# Side-chain replacements in a nanobody directed at a red algal sulfhydryl oxidase

The target was a sulfhydryl oxidase from Rhodophyta.

Target sequence: MQAVAENDRMGGAKASDGAGAESSEENAVDRETLGRATWTFLHTLAAAYPERPSVERQRKTSLFMTLFAELYPCETCADGFQEIVANHPPRTQSNAAFARWMCEVHNEVNVSIGKPVYDCSRASERWGTCESCKGHEKELDDFLSIANLPGGAKSKK

Starting nanobody, numbered sequentially along the chain: QVQLQESGGGLVQAGGSLKLSCTASGLTDSIHAMGWFRQIARKKREFVASISTDDGSTNYLDSVKGRFIISRDDAKNTLYLQMNSLKPEDTAVYYCAAGVGILKSTDESRYQYWGQGTQVTVSS

The predicted pose of the binder on its target:
């Protein structure tokens, strides 16, 4: 999904020099667009989370969510998200737990801004994995095998 | 959707007891909190008590602590409010509320589903 960084707006924007007053905001992202992209990413992250994660993966995921909430580039959103994560820590023990947790956090945000809420017992019907992203592991393995780097594994396919 | 129906209101003498019930139906698996609010005439609706559907933890308005007990029967999807040592100032319309939000709150805006209310009148 995010393997291609050229979302809808990145195209080679060699903007005209004549776009004076509007140039200061021509590449701005509004709050709603940022939020939709963020939820797409977060729910995809949760859907792909391992069914039986290692202890280290659980720690990394918890830390990631804490830091993500802290660094989110929308002050009012970040303040609210930090409060949510602090009072309702990620459940990282399984895919089902983490996906459910993500839906609950999303609902908490929606409640605070007056948006409709989701039925979290059906989160997997709304949010799935990135099927088109599955080929990237092979490309990375090929790179690491050529460079003989740690973590590289030769595919025997 | 979640639907809530209160019952058990009525007239009771000061010092008496009353038990309110609230039956929930619909998509109740998404509910993380249930609670009671009351509206005293000419005043804003105020928080009375809440219970987490996750761990059973409770919260109470200070003026009702020790007199009111919130509880839930999961098998019947029913929320209760046992009201003891009732006082005339407890006279109000009592509303059952349910929310999908995970943070505890006494703010009514945090609850998405509401019953129609049941009158409790405490005579002196």

All structures and binding changes reported here were computed, and none was measured in the laboratory.

## The target's Glu108 helix and Asp119 loop

The first candidate changed the binder's glycine 101 to serine, leucine 103 to isoleucine and arginine 110 to glutamine, and its predicted interaction with the target was weaker. In the starting design, which served as the template, CDR3 Leu103 lay against target Ile84, Asn87 and Glu108, while binder Arg110 formed a salt bridge with Glu108. Glutamine lacks the charge for that bridge, a plausible cost, but the candidate could not be placed reliably on the target.

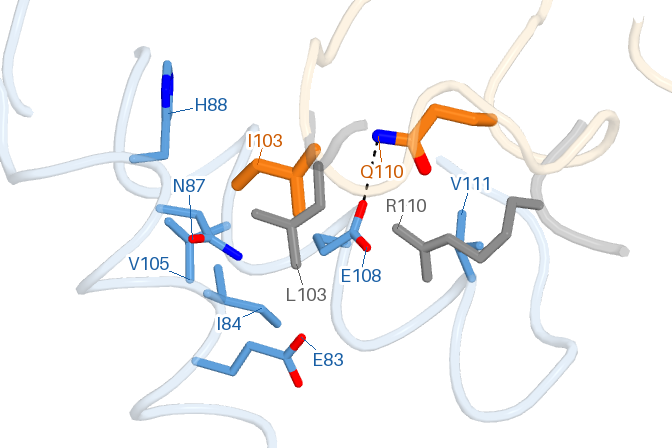
Leucine 103 to isoleucine and arginine 110 to glutamine near target Ile84, Asn87 and Glu108, with old side chains gray, new ones orange and target residues blue. In every panel, a dashed line is a polar contact in that particular model; the description keeps to bonds found in a majority of the models.

Following replacement of aspartate 29 with glutamine, serine 30 with methionine and arginine 110 with histidine, the complex showed impaired predicted binding. In the template's CDR1, Ser30 hydrogen-bonded to target Asp119 and the backbone of Cys120, and Asp29 made a backbone hydrogen bond to target Arg100. No dependable pose emerged. Methionine has no equivalent of the serine hydroxyl, and a mostly neutral histidine is a poor substitute for arginine, so either may have contributed.

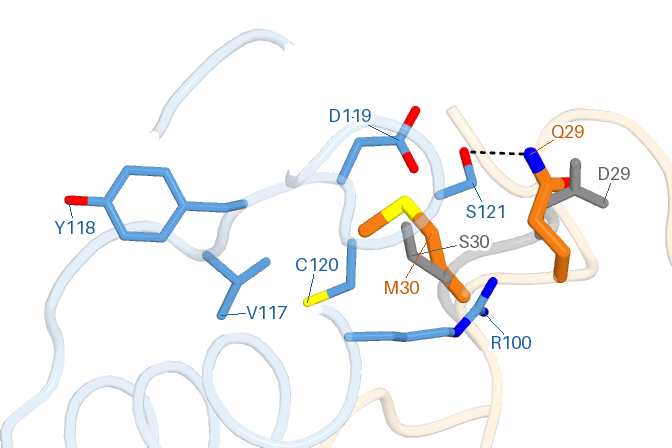
Serine 30 to methionine and aspartate 29 to glutamine beside target Arg100, Asp119 and Cys120.

The variant combining serine 30 to proline, leucine 103 to isoleucine and tyrosine 113 to tryptophan showed poorer computed binding. Its placement was also uncertain. Proline cannot donate hydrogen bonds, and isoleucine branches close to the backbone, which at binder position 103 had been hydrogen-bonded to target Glu108. Binder Tyr113 had only grazed target Val117.

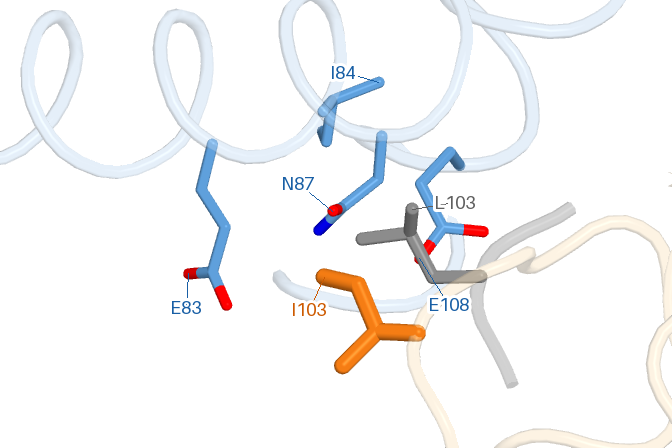
Leucine 103 to isoleucine among target Glu83, Ile84, Asn87 and Glu108.

Changing serine 30 to proline, valine 100 to isoleucine and tyrosine 113 to serine appeared to hurt modelled binding. The template's Val100 rested on target Asn107 and Val117, where a larger side chain might not fit. Without a settled pose, this could not be separated from the effects of the proline or the missing aromatic ring.

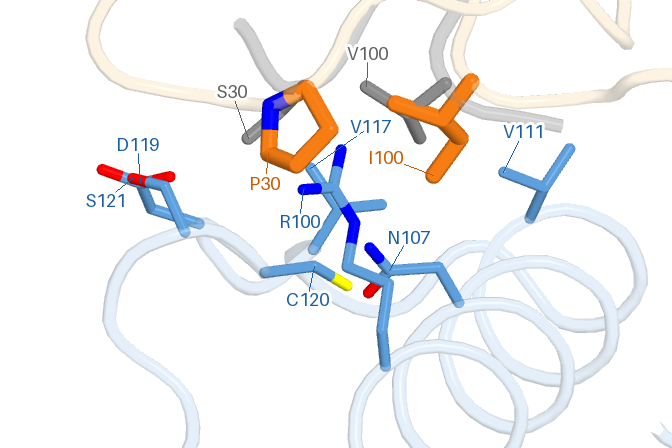
Serine 30 to proline and valine 100 to isoleucine near target Asn107, Val117 and Asp119, with the variant overlaid on the template's pose.

## The surface around target His88

With isoleucine 102 changed to valine and tyrosine 113 to aspartate, the target was predicted to be engaged less well than by the template. Binder Ile102 had nestled against target His88, Glu104 and Glu108, with a backbone hydrogen bond to Glu108. The candidate's position was unresolved, but valine would fill less of this space, and aspartate would put a charge near the nonpolar target Val117.

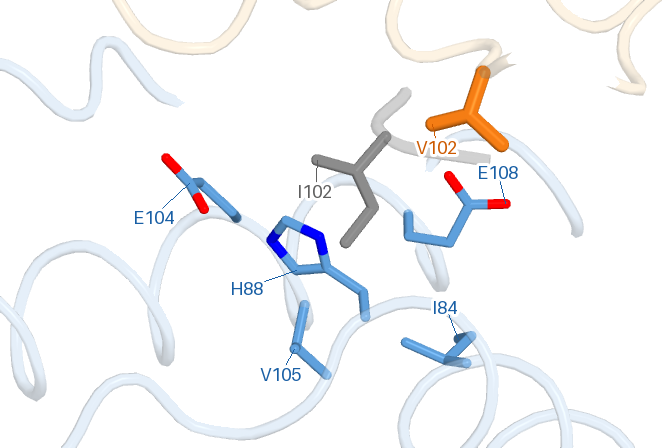
Isoleucine 102 to valine near target His88, Glu104 and Glu108, with the variant overlaid on the template's pose.

Leucine 27 to lysine, aspartate 29 to tyrosine and isoleucine 102 to tyrosine, when placed in the template, seemed unfavorable to predicted binding. Binder Leu27 had made no lasting contact, and the candidate gave no trustworthy pose. Together with the valine result, this suggested that the site of binder Ile102 suited a medium-sized aliphatic group, although neither replacement was tested alone.

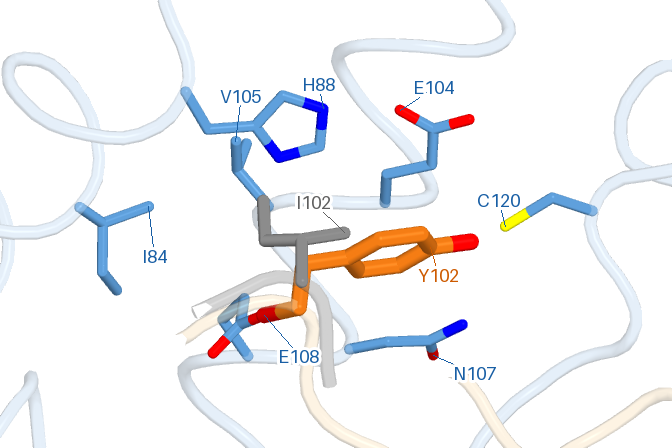
Isoleucine 102 to tyrosine among target Ile84, His88, Glu104 and Glu108.

The main effect of aspartate 29 to valine with leucine 103 to methionine was to strengthen the predicted interaction. Binder Met103 kept the contacts of leucine and also reached target Glu83, while neighboring Ile102 gained a backbone hydrogen bond to target His88. The long, unbranched methionine probably followed the helix surface more closely. Binder Val29 lost the bond to target Arg100 and only brushed Tyr118 and Asp119. This candidate became the template.

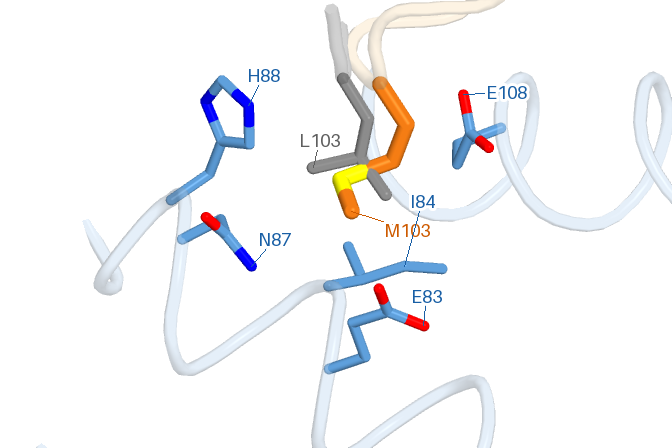
Leucine 103 to methionine against target Glu83, Ile84, Asn87 and Glu108.

## The edge near target Val111

Following the changes of threonine 28 to arginine and glutamine 112 to tyrosine, the complex showed severely impaired predicted binding. Binder Thr28 had made only glancing contact with target Asp119, as had binder Gln112 with target Val111. Both new residues were bulkier, but no reliable pose was obtained, and the old contacts did not explain so large a loss.

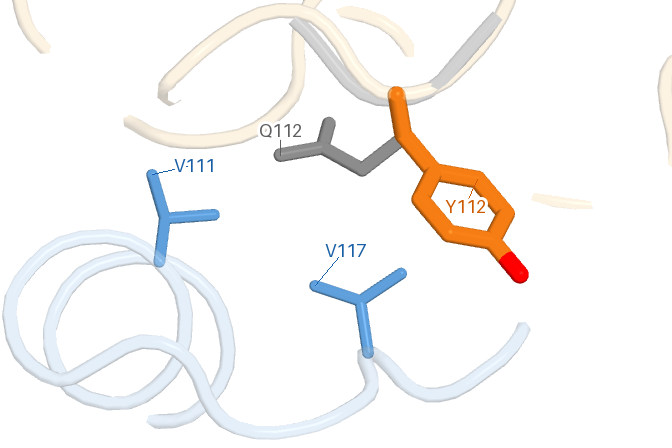
Glutamine 112 to tyrosine near target Val111 and Val117, with the variant overlaid on the template's pose.

The variant carrying aspartate 54 to serine and glycine 101 to serine showed much poorer computed binding. It could not be positioned with confidence. Asp54, in CDR2, had no persistent target contact, whereas binder Gly101 skimmed target Glu108 and Val111. Both candidates with Ser101 had lost ground, suggesting that CDR3 needed glycine's small size or backbone freedom, though other replacements accompanied it each time.

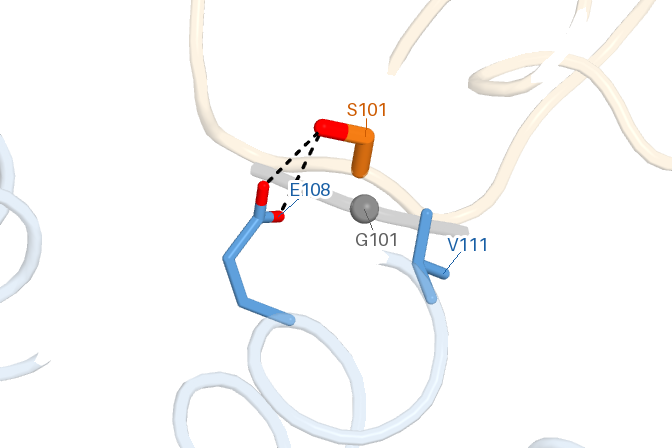
Glycine 101 to serine beside target Glu108 and Val111.

## CDR1, target Arg100 and the Asp119 loop

Changing leucine 27 to methionine, serine 30 to asparagine and alanine 33 to serine appeared to help modelled binding. In this template, binder Ser30 had shifted its hydrogen bond to target Arg100. Asn30 instead bonded to target Asp119 and the Cys120 backbone, and both it and binder Met27 packed against Asp119. An amide can donate and accept hydrogen bonds while offering more surface than a hydroxyl, which plausibly suited this loop. Binder position 33 stayed off the target. All three replacements were carried forward.

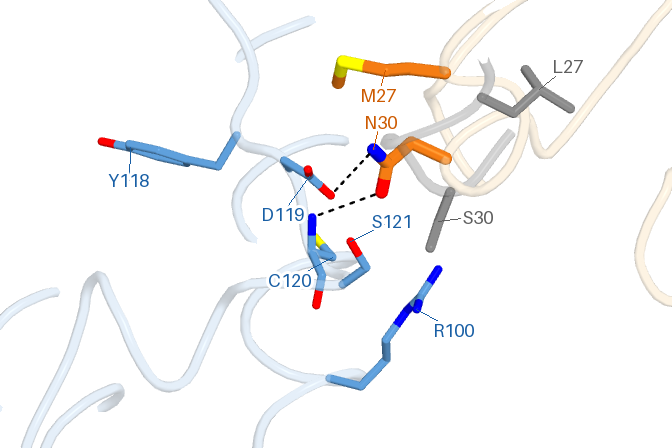
Serine 30 to asparagine and leucine 27 to methionine beside target Tyr118, Asp119 and Cys120.

With valine 29 changed to aspartate and tyrosine 111 to phenylalanine, the target was predicted to be engaged better than by the template. Binder Val29 had by then regained the backbone hydrogen bond to target Arg100, and the restored aspartate added a salt bridge to it. This charge pairing was the likelier cause, since binder residue 111 made no stable contact in either form. Both replacements entered the template.

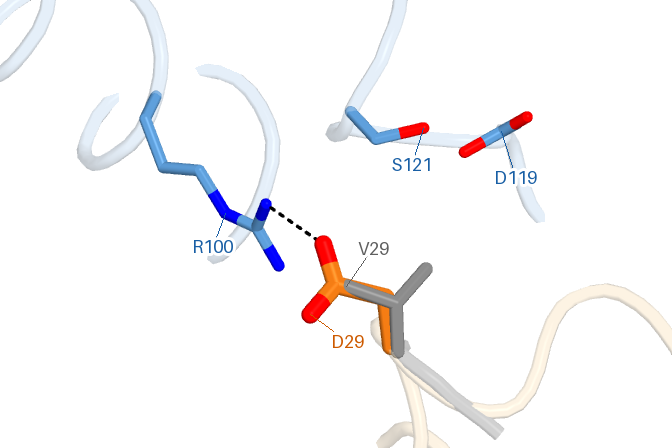
Valine 29 to aspartate near target Arg100, Asp119 and Ser121.

Asparagine 30 to serine and methionine 103 to leucine, when placed in the template, seemed unfavorable to predicted binding. Binder Ser30 kept the hydrogen bonds to the target loop but no longer packed against Asp119, and binder Leu103 lost target Ile84. The backbone bond from binder Ile102 to target His88 also disappeared, as did the packing of binder Gln112 on target Val111. The longer side chains apparently gave a closer fit, and the template retained both.

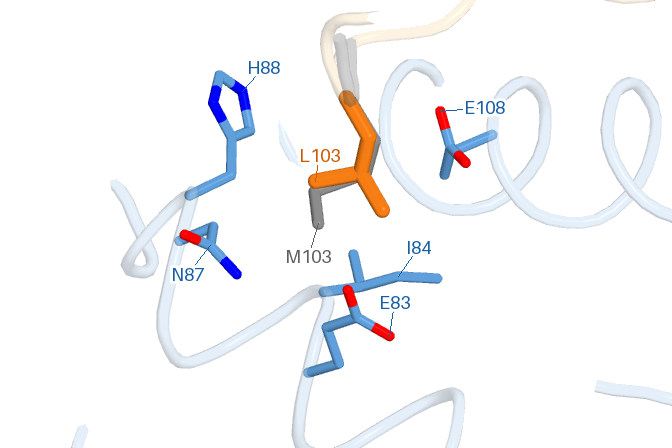
Methionine 103 to leucine near target Glu83, Ile84, Asn87 and His88.

## Target Val111, Val117 and the flanking polar residues

The main effect of serine 52 to phenylalanine, glutamine 112 to asparagine and tyrosine 113 to phenylalanine was to strengthen the predicted interaction. Binder Phe113 settled onto target Val117, which tyrosine had only grazed, a sensible pairing of nonpolar groups. Binder Asn112 touched target Val111 more lightly than glutamine had, and binder residue 52 remained clear of the target. In CDR1, Met27 gained packing on target Tyr118, and Asn30 on Cys120. Credit could not be divided among the replacements, and all three were kept.

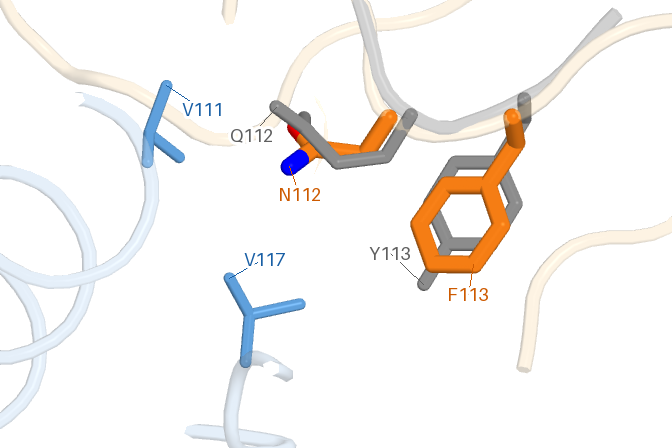
Glutamine 112 to asparagine and tyrosine 113 to phenylalanine beside target Val111 and Val117.

Following replacement of asparagine 30 with alanine and valine 100 with leucine, the complex showed greatly impaired predicted binding. Binder Ala30 lost the hydrogen bonds and packing at target Asp119 and Cys120, and adjacent Asp29 lost its salt bridge to target Arg100. Binder Leu100 still lay on target Val117, so the contacts pointed mainly to a loosened CDR1.

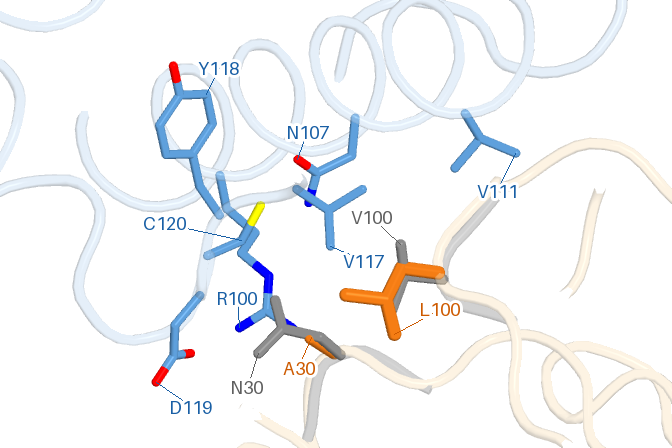
Asparagine 30 to alanine and valine 100 to leucine near target Arg100, Val117, Asp119 and Cys120.

The variant with aspartate 29 to glutamate and arginine 110 to tyrosine showed far poorer computed binding. Binder Glu29 kept the backbone hydrogen bond to target Arg100 but not the salt bridge, perhaps because the longer side chain misplaced its charge. Binder Tyr110 packed on target Glu108 and Val111 and hydrogen-bonded to Glu108, yet a neutral hydroxyl probably could not make up for the lost ion pair.

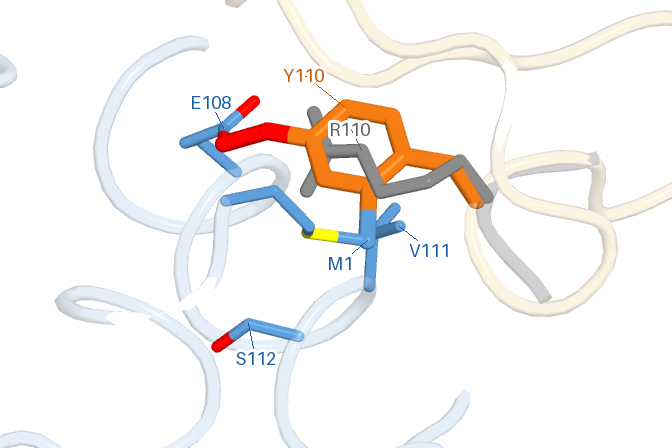
Arginine 110 to tyrosine beside target Glu108, Val111 and Ser112.

## The assembled interface

The best design overall was the template that acquired Phe52, Asn112 and Phe113. It also carried Met27, Asn30, Ser33, Met103 and Phe111, with Asp29 restored. Its interface was modelled with confidence, and its predicted binding was far better than that of the starting design.

Final sequence: QVQLQESGGGLVQAGGSLKLSCTASGMTDNIHSMGWFRQIARKKREFVASIFTDDGSTNYLDSVKGRFIISRDDAKNTLYLQMNSLKPEDTAVYYCAAGVGIMKSTDESRFNFWGQGTQVTVSS

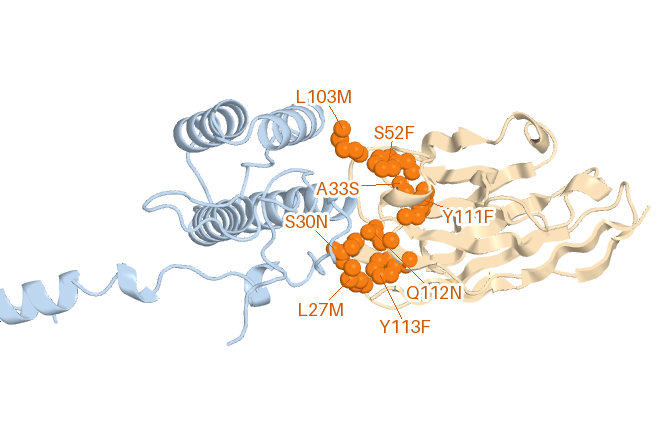
The whole final complex, with the target pale blue, the binder pale orange and side chains differing from the start as orange spheres.

## What the predictions favored at this target

The predictions favored a CDR3 with nonpolar side chains laid along the target's helices. Binder Ile102 fitted against target His88, Glu104, Val105 and Glu108, and a flexible Met103 spanned target Glu83, Ile84, Asn87 and Glu108, with both residues making backbone hydrogen bonds to Glu108. A positive charge at binder position 110 paired with that same glutamate, while Val100 and Phe113 covered target Val117. In CDR1, the preferred residues were a short acid at 29 for target Arg100, an amide at 30 for target Asp119 and Cys120, and methionine at 27 against target Tyr118 and Asp119.

The predictions argued against replacing binder Arg110 or Gly101, resizing Val100 or Ile102, putting isoleucine at 103, or removing the hydrogen-bonding side chain at 30. Candidates with glutamate, glutamine or tyrosine at 29, or tryptophan, serine or aspartate at 113, also fared worse. Because every candidate combined replacements, these preferences remained inferences, and the contacts gave no specific support to the changes at binder positions 33, 52 and 111.